Side chain changes in a minibinder against a DUF1798 family protein

The binder covers a mostly helical surface of the target, a DUF1798 family protein from Bacillales. Aromatic and small aliphatic side chains lie there among glutamines and charged residues, with loops supplying part of the site. The binder itself is a 92-residue minibinder. All structures and effects described here come from computational prediction, and none has been measured.

Target sequence: MLNLIEKTERLLSVCEECLNRLPAMRELDREPDFFTEVKPYADTNHKLLDEWTEEVKSWIRHEKPKYVHFHQIDSLNDSMKQFIVQSFYAKTGKKRFILSINSATYTFKTVLEALGKESDE

Starting binder sequence: MSIRERAAELLRRGGGYISASEFFVLLMSSADDAFDRILESVSPEERARRTAELNRKKTEILSLGLSWAPPEPRFDEATIREYIRRLEEVFQ

Predicted starting complex, target first:
Amino acid sequence: MLNLIEKTERLLSVCEECLNRLPAMRELDREPDFFTEVKPYADTNHKLLDEWTEEVKSWIRHEKPKYVHFHQIDSLNDSMKQFIVQSFYAKTGKKRFILSINSATYTFKTVLEALGKESDE
Amino acid sequence: MSIRERAAELLRRGGGYISASEFFVLLMSSADDAFDRILESVSPEERARRTAELNRKKTEILSLGLSWAPPEPRFDEATIREYIRRLEEVFQ
């Protein structure tokens, strides 16, 4: 079982995986296998993201961190579920995709830094 | 171009079949196009709130598509027609 910091770090690595996957799919012009590649990856990481979302919201309610708000977490949950799947498909529009990942990366890093400060106490 | 017209073109190219990958791309691009048109008609003051609402709806559509996928890697015309019918209910 991963703690909240570990889940945040894993989700950050998922952002990087997605950012790297789309260019690779475009270069190879390869059709992903939905049942062995896309769906297992999406199901696993959507579940992790939902678990993280619940835990982060509980943390925000109790610890009231200064720069992390519920609306950012909700927006991240939606956008990340989308770009996880979109990263497999070469026809995905690059601009929205990259912006969504950059925004997610920023939010995860902000959460991770805030969690790190609490652990130093 | 409507989702039905786009699907018909994909079925013709694929000899009566659409791959799961083509279907998800079709689904997401059709939702993006519809939502972009909605946002063009909305005042700047409402645009942020409406964008969040439409983004949530897009995620719901994606989740339904993931749950509907059959065990086969491609869909015949009858299956696509049924999925489009279900999607049209969500869009309405």

Each mutant is made from the best design so far, called the baseline, and compared with it.

The first mutant combines S19T, in the binder's strand, with L62V, in helix 3, and predicted binding is stronger. Binder Ser19 hydrogen bonds to target Glu31, whereas Thr19 only grazes it. Val62 keeps the leucine's packing against target Gln82 and Val85 with a shorter side chain. Elsewhere, new hydrogen bonds join the binder's Ala20 backbone to target Glu31 and binder Thr59 to target Asp78, while binder Ala20 and Phe24 lose contact with target Phe34. The smaller valine may let helix 3 settle differently, but neither change is tested alone. Both enter the baseline.

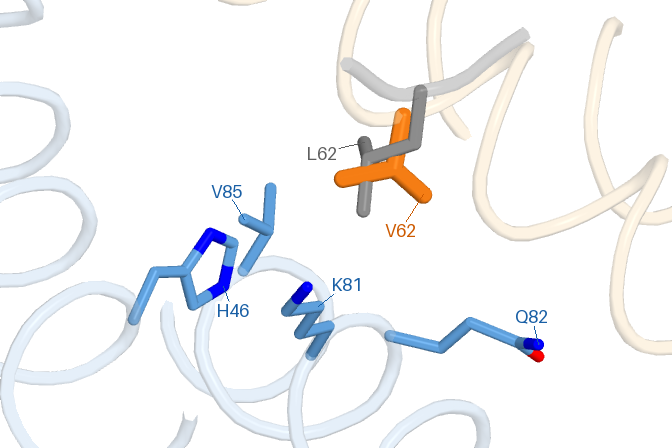
L62V beside target His46, Lys81, Gln82 and Val85, with the old side chain in gray, the new one in orange and target residues in blue. Here and below, any dashes link polar atoms that lie close in one sampled model; some don't hold up in repeat predictions, and the text doesn't count them.

With F24Y, in helix 2, predicted affinity is much lower. In the baseline, binder Phe24 rests against target Val85, Gln86 and Tyr89, but the mutant cannot be placed reliably on the target. Tyrosine adds only a hydroxyl, so a reasonable inference is that this spot lacks either the room or a hydrogen bond partner for it. Phe24 stays.

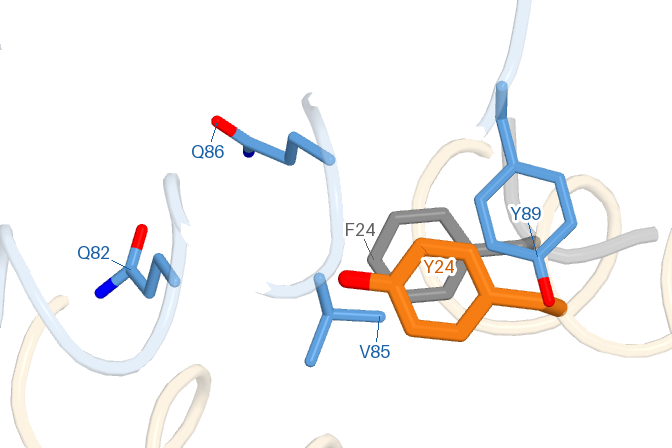
F24Y with target Gln82, Val85, Gln86 and Tyr89.

A mutant carrying D32T and D36N, both in helix 2, is predicted to bind far more weakly. The binder's aspartates sit one turn apart, and each forms a salt bridge with target Arg96. Threonine and asparagine can hydrogen bond but carry no charge, and no dependable complex emerges with them. Losing the attraction to the arginine is the likely cause, though the pair does not show whether one aspartate would suffice. Both aspartates are retained.

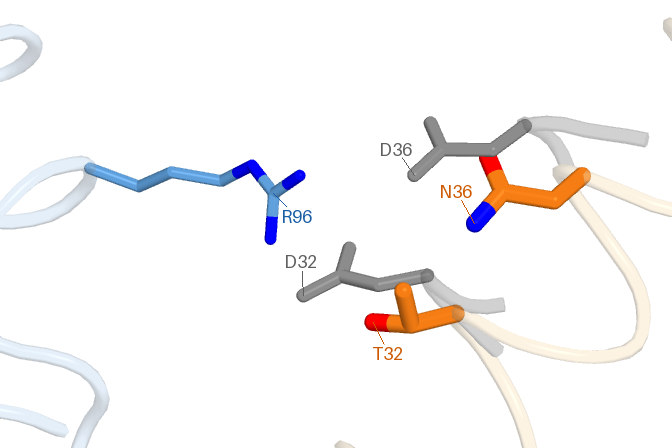
D32T and D36N with target Arg96.

S41A, farther along helix 2, makes predicted binding much weaker. Binder Ser41 has no consistent contact with the target, yet the alanine version has no well-defined binding position. The contacts do not explain this. The hydroxyl could support the binder's own fold, but that is a guess. The baseline keeps the serine.

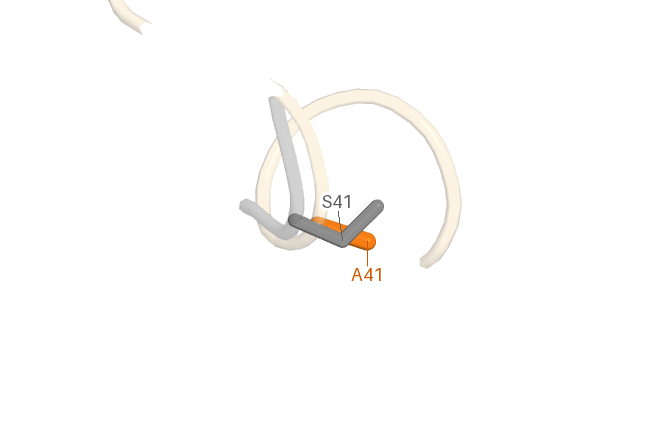
S41A, with the mutant overlaid on the earlier design's pose and no target residue near enough to draw.

The helix 3 change L66T gives a binder that is predicted to bind much worse. Binder Leu66 lies against target Phe34, Ala42 and Val85, and its backbone hydrogen bonds to target Lys39. With threonine, the arrangement of the complex becomes uncertain. A short, polar, beta-branched residue probably cannot span this hydrophobic patch as leucine does, and it is also less suited to a helix. The change is dropped.

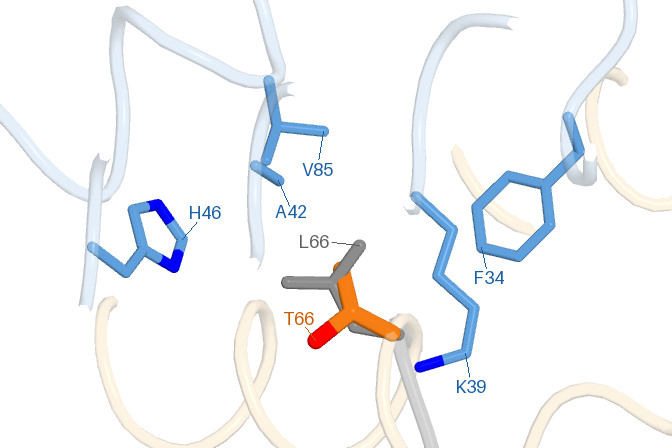
L66T among target Phe34, Lys39, Ala42, His46 and Val85.

When M28E in helix 2 is paired with R56D in helix 3, predicted affinity is far lower. Binder Met28 touches target Gln82, while binder Arg56 lies along target Asp78 and forms a salt bridge with it. The mutant yields no trustworthy structure from which to read new contacts. Aspartate at 56 would face a like charge, and glutamate at 28 would put a charge where a nonpolar chain packs. Either could be responsible, and neither is kept.

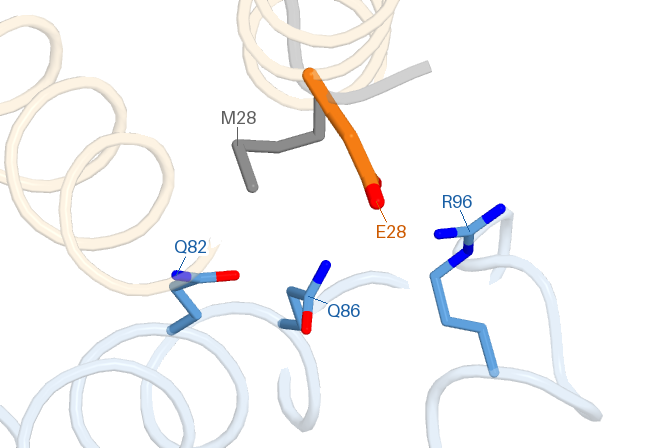
M28E, with the mutant overlaid on the earlier design's pose, near target Gln82, Gln86 and Arg96.

R56K on its own is predicted to bind more weakly. Lysine preserves the positive charge but hardly reaches target Asp78, so the arginine's packing and salt bridge are gone. The hydrogen bond from the binder's Ala20 backbone to target Glu31 also disappears, as does the contact of binder Ala69 with target Phe34. Arginine's longer reach and broad guanidinium group seem to serve this baseline better than charge alone, and Arg56 remains.

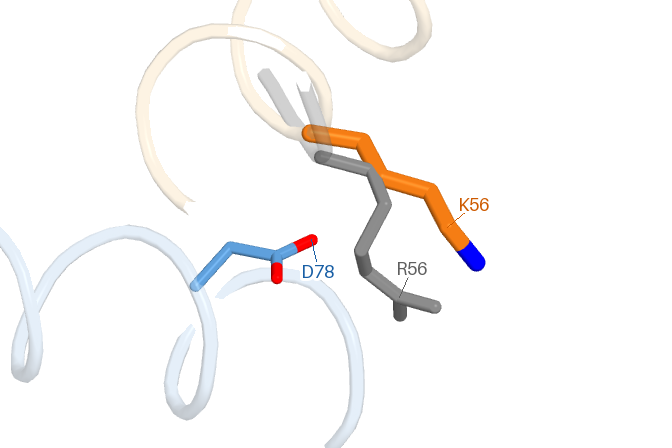
R56K with target Asp78.

With P71D, in the loop after helix 3, predicted binding is much stronger. Binder Pro71 only brushes target Phe35, and Asp71 has no lasting contact with the target at all. The differences appear elsewhere: binder Ala20 now packs against target Phe34 and Phe35, and binder Ser21 hydrogen bonds to the backbone of target Pro32. The backbones of these two binder residues give up their hydrogen bonds to target Glu31, and binder Asp32 stops packing against target Arg96 while keeping its salt bridge. The effect looks indirect, perhaps because removing the rigid proline lets the loop and the binder sit differently. Asp71 joins Thr19 and Val62 in the baseline.

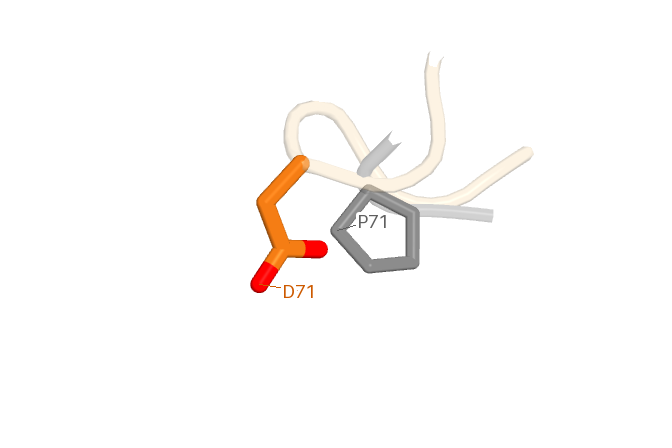
P71D, with the old binder overlaid on the new pose and no target residue near enough to draw.

Combining S63E in helix 3 with W68F in the following loop lowers predicted affinity. Binder Ser63 has no regular partner on the target, whereas Glu63 forms a salt bridge with target Lys81. Phe68 contacts target Phe34 and Phe35, as the tryptophan does. Binder Arg56 regains its salt bridge to target Asp78, which is not a steady feature of the current baseline, and binder Val25 loses target Lys91. The smaller ring may bury less surface, and exposed salt bridges often add little, but the two changes cannot be separated here. The baseline is unchanged.

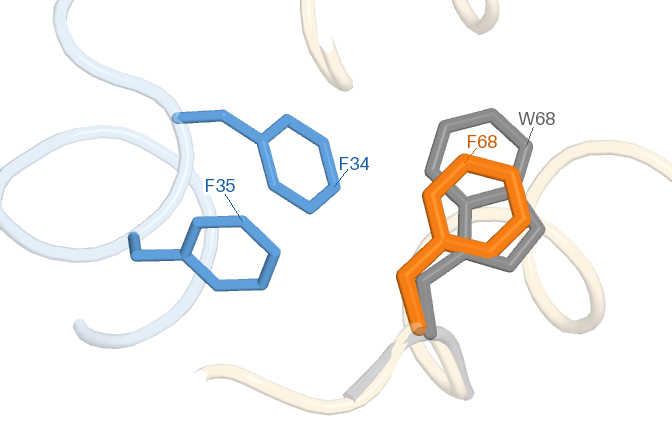
W68F with target Phe34 and Phe35.

The helix 2 mutant A34L is predicted to bind far worse. Neither alanine nor leucine at this binder position makes steady contact with the target. Binder Lys58 loses its hydrogen bond to target Gln82, while the salt bridge from binder Arg56 to target Asp78 appears again. These shifts hardly account for so large an effect, and the bulkier leucine may instead disturb packing within the binder. Ala34 is kept.

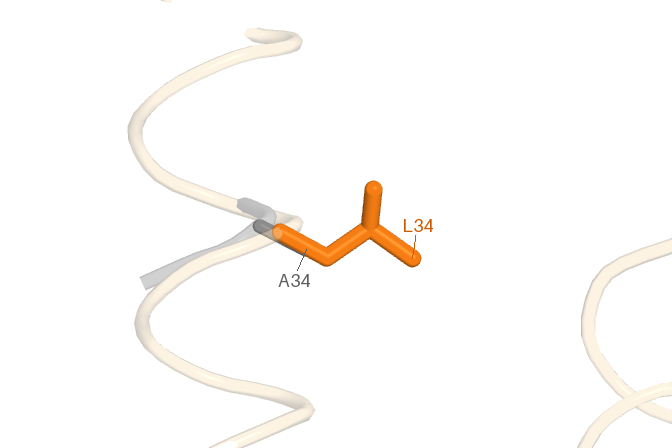
A34L, with no target residue close enough to draw.

For F24Y together with W68F, predicted binding is much weaker. In this baseline, binder Phe24 packs against target Phe34, Val85 and Tyr89. Tyr24 holds on to Val85 and Tyr89 but loses Phe34, and binder Val62 comes away from target Val85. Binder Phe68 still meets target Phe34 and Phe35. Since F24Y alone is very damaging on the earlier baseline, the hydroxyl is a plausible cause here too, although W68F may contribute. Neither change is carried forward.

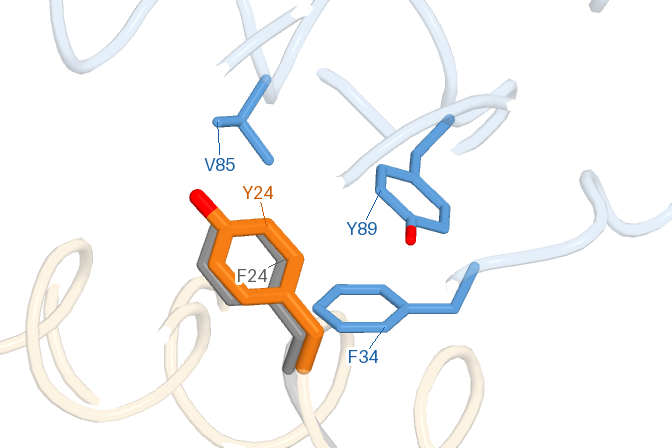
F24Y with target Phe34, Val85 and Tyr89.

F35E changes the binder's own Phe35, in helix 2, and predicted affinity is lower. The phenylalanine has no persistent target contact, while the glutamate makes a salt bridge with target Arg96. Binder Asp32 gains packing on that arginine, and binder Asn55 gains a hydrogen bond to target Ser79. However, binder Ala20 leaves target Phe35, and binder Ser21 trades its hydrogen bonds with target Pro32 and Tyr89 for one with Glu31. The new charge pair apparently does not repay that rearrangement, or the loss of a ring that may brace the binder. The phenylalanine stays.

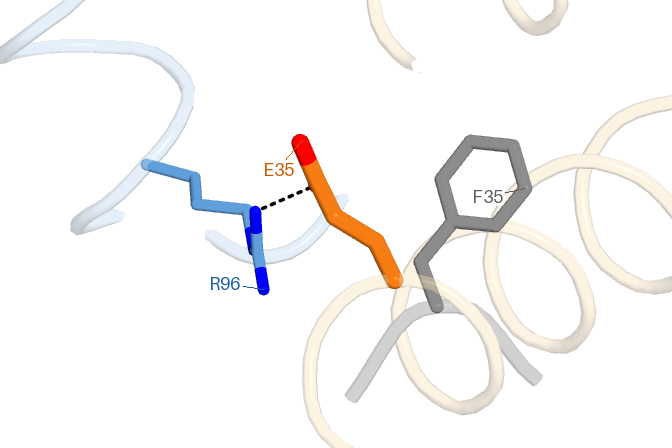
Binder change F35E with target Arg96.

The loop mutant P70V is predicted to bind much more weakly. Binder Pro70 sits against target Phe35, whereas valine only skims target Phe35 and Lys39. Binder Trp68 loses its packing on target Phe34 and Phe35, with the much smaller Ala69 taking over, and binder Thr59 loses a hydrogen bond to target Asp78. This suggests that the proline both covers an aromatic ring and shapes the loop so that the tryptophan faces the target. Pro70 is retained.

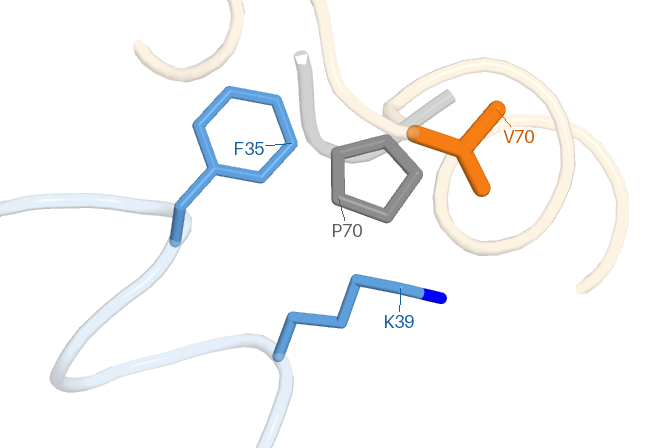
P70V with target Phe35 and Lys39.

With T19K in the strand and L66S in helix 3, predicted affinity is far lower. Binder Thr19 hydrogen bonds to target Glu31 in this baseline, and binder Leu66 contacts target Lys39, Ala42 and Val85. Lysine could in principle pair with the glutamate, but the mutant's placement is too uncertain to tell. The result agrees with L66T, where a small polar residue also replaces the leucine, though a cost from Lys19 cannot be excluded. Both changes are discarded.

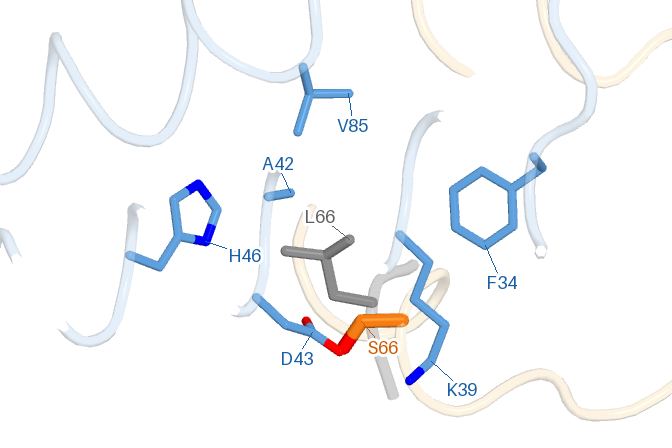
L66S among target Phe34, Lys39, Ala42, Asp43, His46 and Val85.

Pairing T19P with V62L, which restores the starting leucine, makes predicted binding much weaker. Proline has no hydroxyl or backbone NH to donate, and the hydrogen bond to target Glu31 dwindles to a glancing contact. Binder Leu62 meets target Gln82 and Val85 as valine does. Binder Ala20 loses target Phe35, binder Ser21 switches from target Pro32 and Tyr89 to Glu31, and binder Leu66 picks up target Phe34. The losses cluster beside the proline, which hints at a local distortion, but the larger leucine could also shift the binder. Thr19 and Val62 stay.

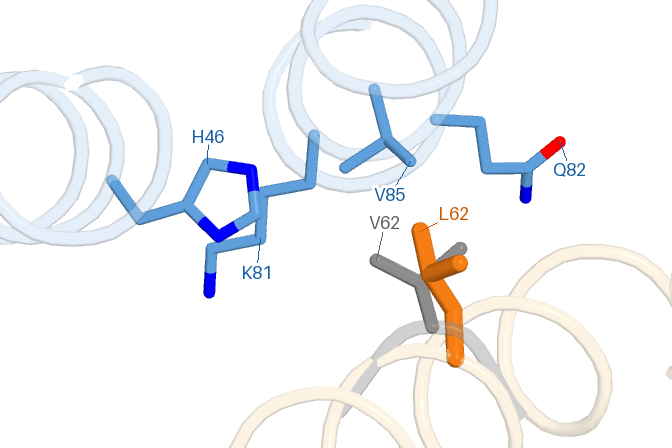
V62L with target His46, Lys81, Gln82 and Val85.

A mutant with D36E in helix 2 and T59Y in helix 3 is predicted to bind far worse. Binder Asp36 forms a salt bridge with target Arg96. Binder Thr59 hydrogen bonds to target Gln82 and to the side chain and backbone of target Asp78, while resting against target Lys81. No convincing bound arrangement is found for the mutant. Tyrosine is probably too large for the threonine's place, and the longer glutamate may alter the salt bridge geometry, but their shares are unknown. Neither is adopted.

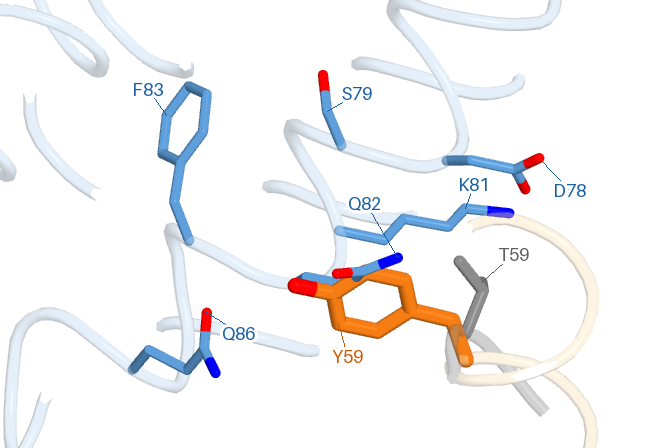
T59Y, with the mutant overlaid on the earlier design's pose, among target Asp78, Ser79, Lys81, Gln82, Phe83 and Gln86.

The best design overall carries S19T, L62V and P71D. It is predicted to bind much more tightly than the starting binder, and its interface is modelled with confidence.

Final binder sequence: MSIRERAAELLRRGGGYITASEFFVLLMSSADDAFDRILESVSPEERARRTAELNRKKTEIVSLGLSWAPDEPRFDEATIREYIRRLEEVFQ

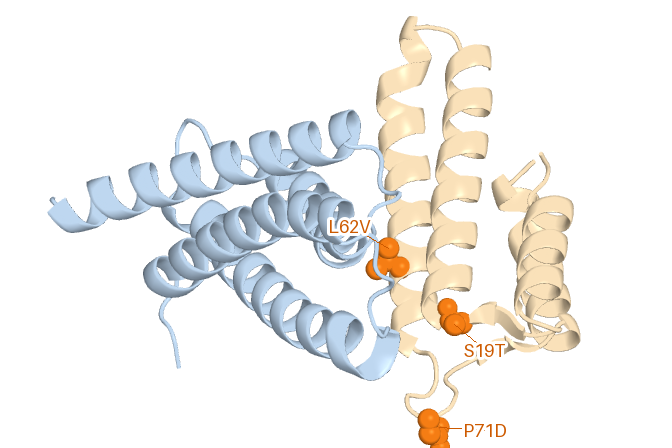
The whole final complex, with the target in pale blue, the binder in pale orange and the side chains that differ from the start as orange spheres.

For this target, the predictions favor nonpolar cover over its Phe34, Phe35, Ala42, Val85 and Tyr89. The binder supplies that with a small Ala20, an unsubstituted ring at Phe24, aliphatic Val25, Val62 and Leu66, and Trp68 and Pro70 in the loop. Single changes support Phe24, Leu66 and Pro70, while the preferences for Val62 and Trp68 rest on paired changes. At binder position 71, aspartate is strongly favored over proline despite making no steady contact.

Around that patch, the favored design offers hydroxyls from Thr19 and Ser21 to target Glu31, Pro32 and Tyr89, and negative charge from Asp32 and Asp36 to target Arg96. Binder Lys58 and the compact Thr59 hydrogen bond to target Gln82, with Thr59 also engaging target Asp78, and arginine is preferred to lysine at binder position 56. The predictions argue against a hydroxyl on ring 24, small polar residues at 66 and neutralizing both aspartates, and more tentatively against bulk at 59 or proline at 19. They also favor leaving binder Ala34, Phe35 and Ser41 alone even though these make no steady target contact, and they give no reason to assume that an extra salt bridge improves a design.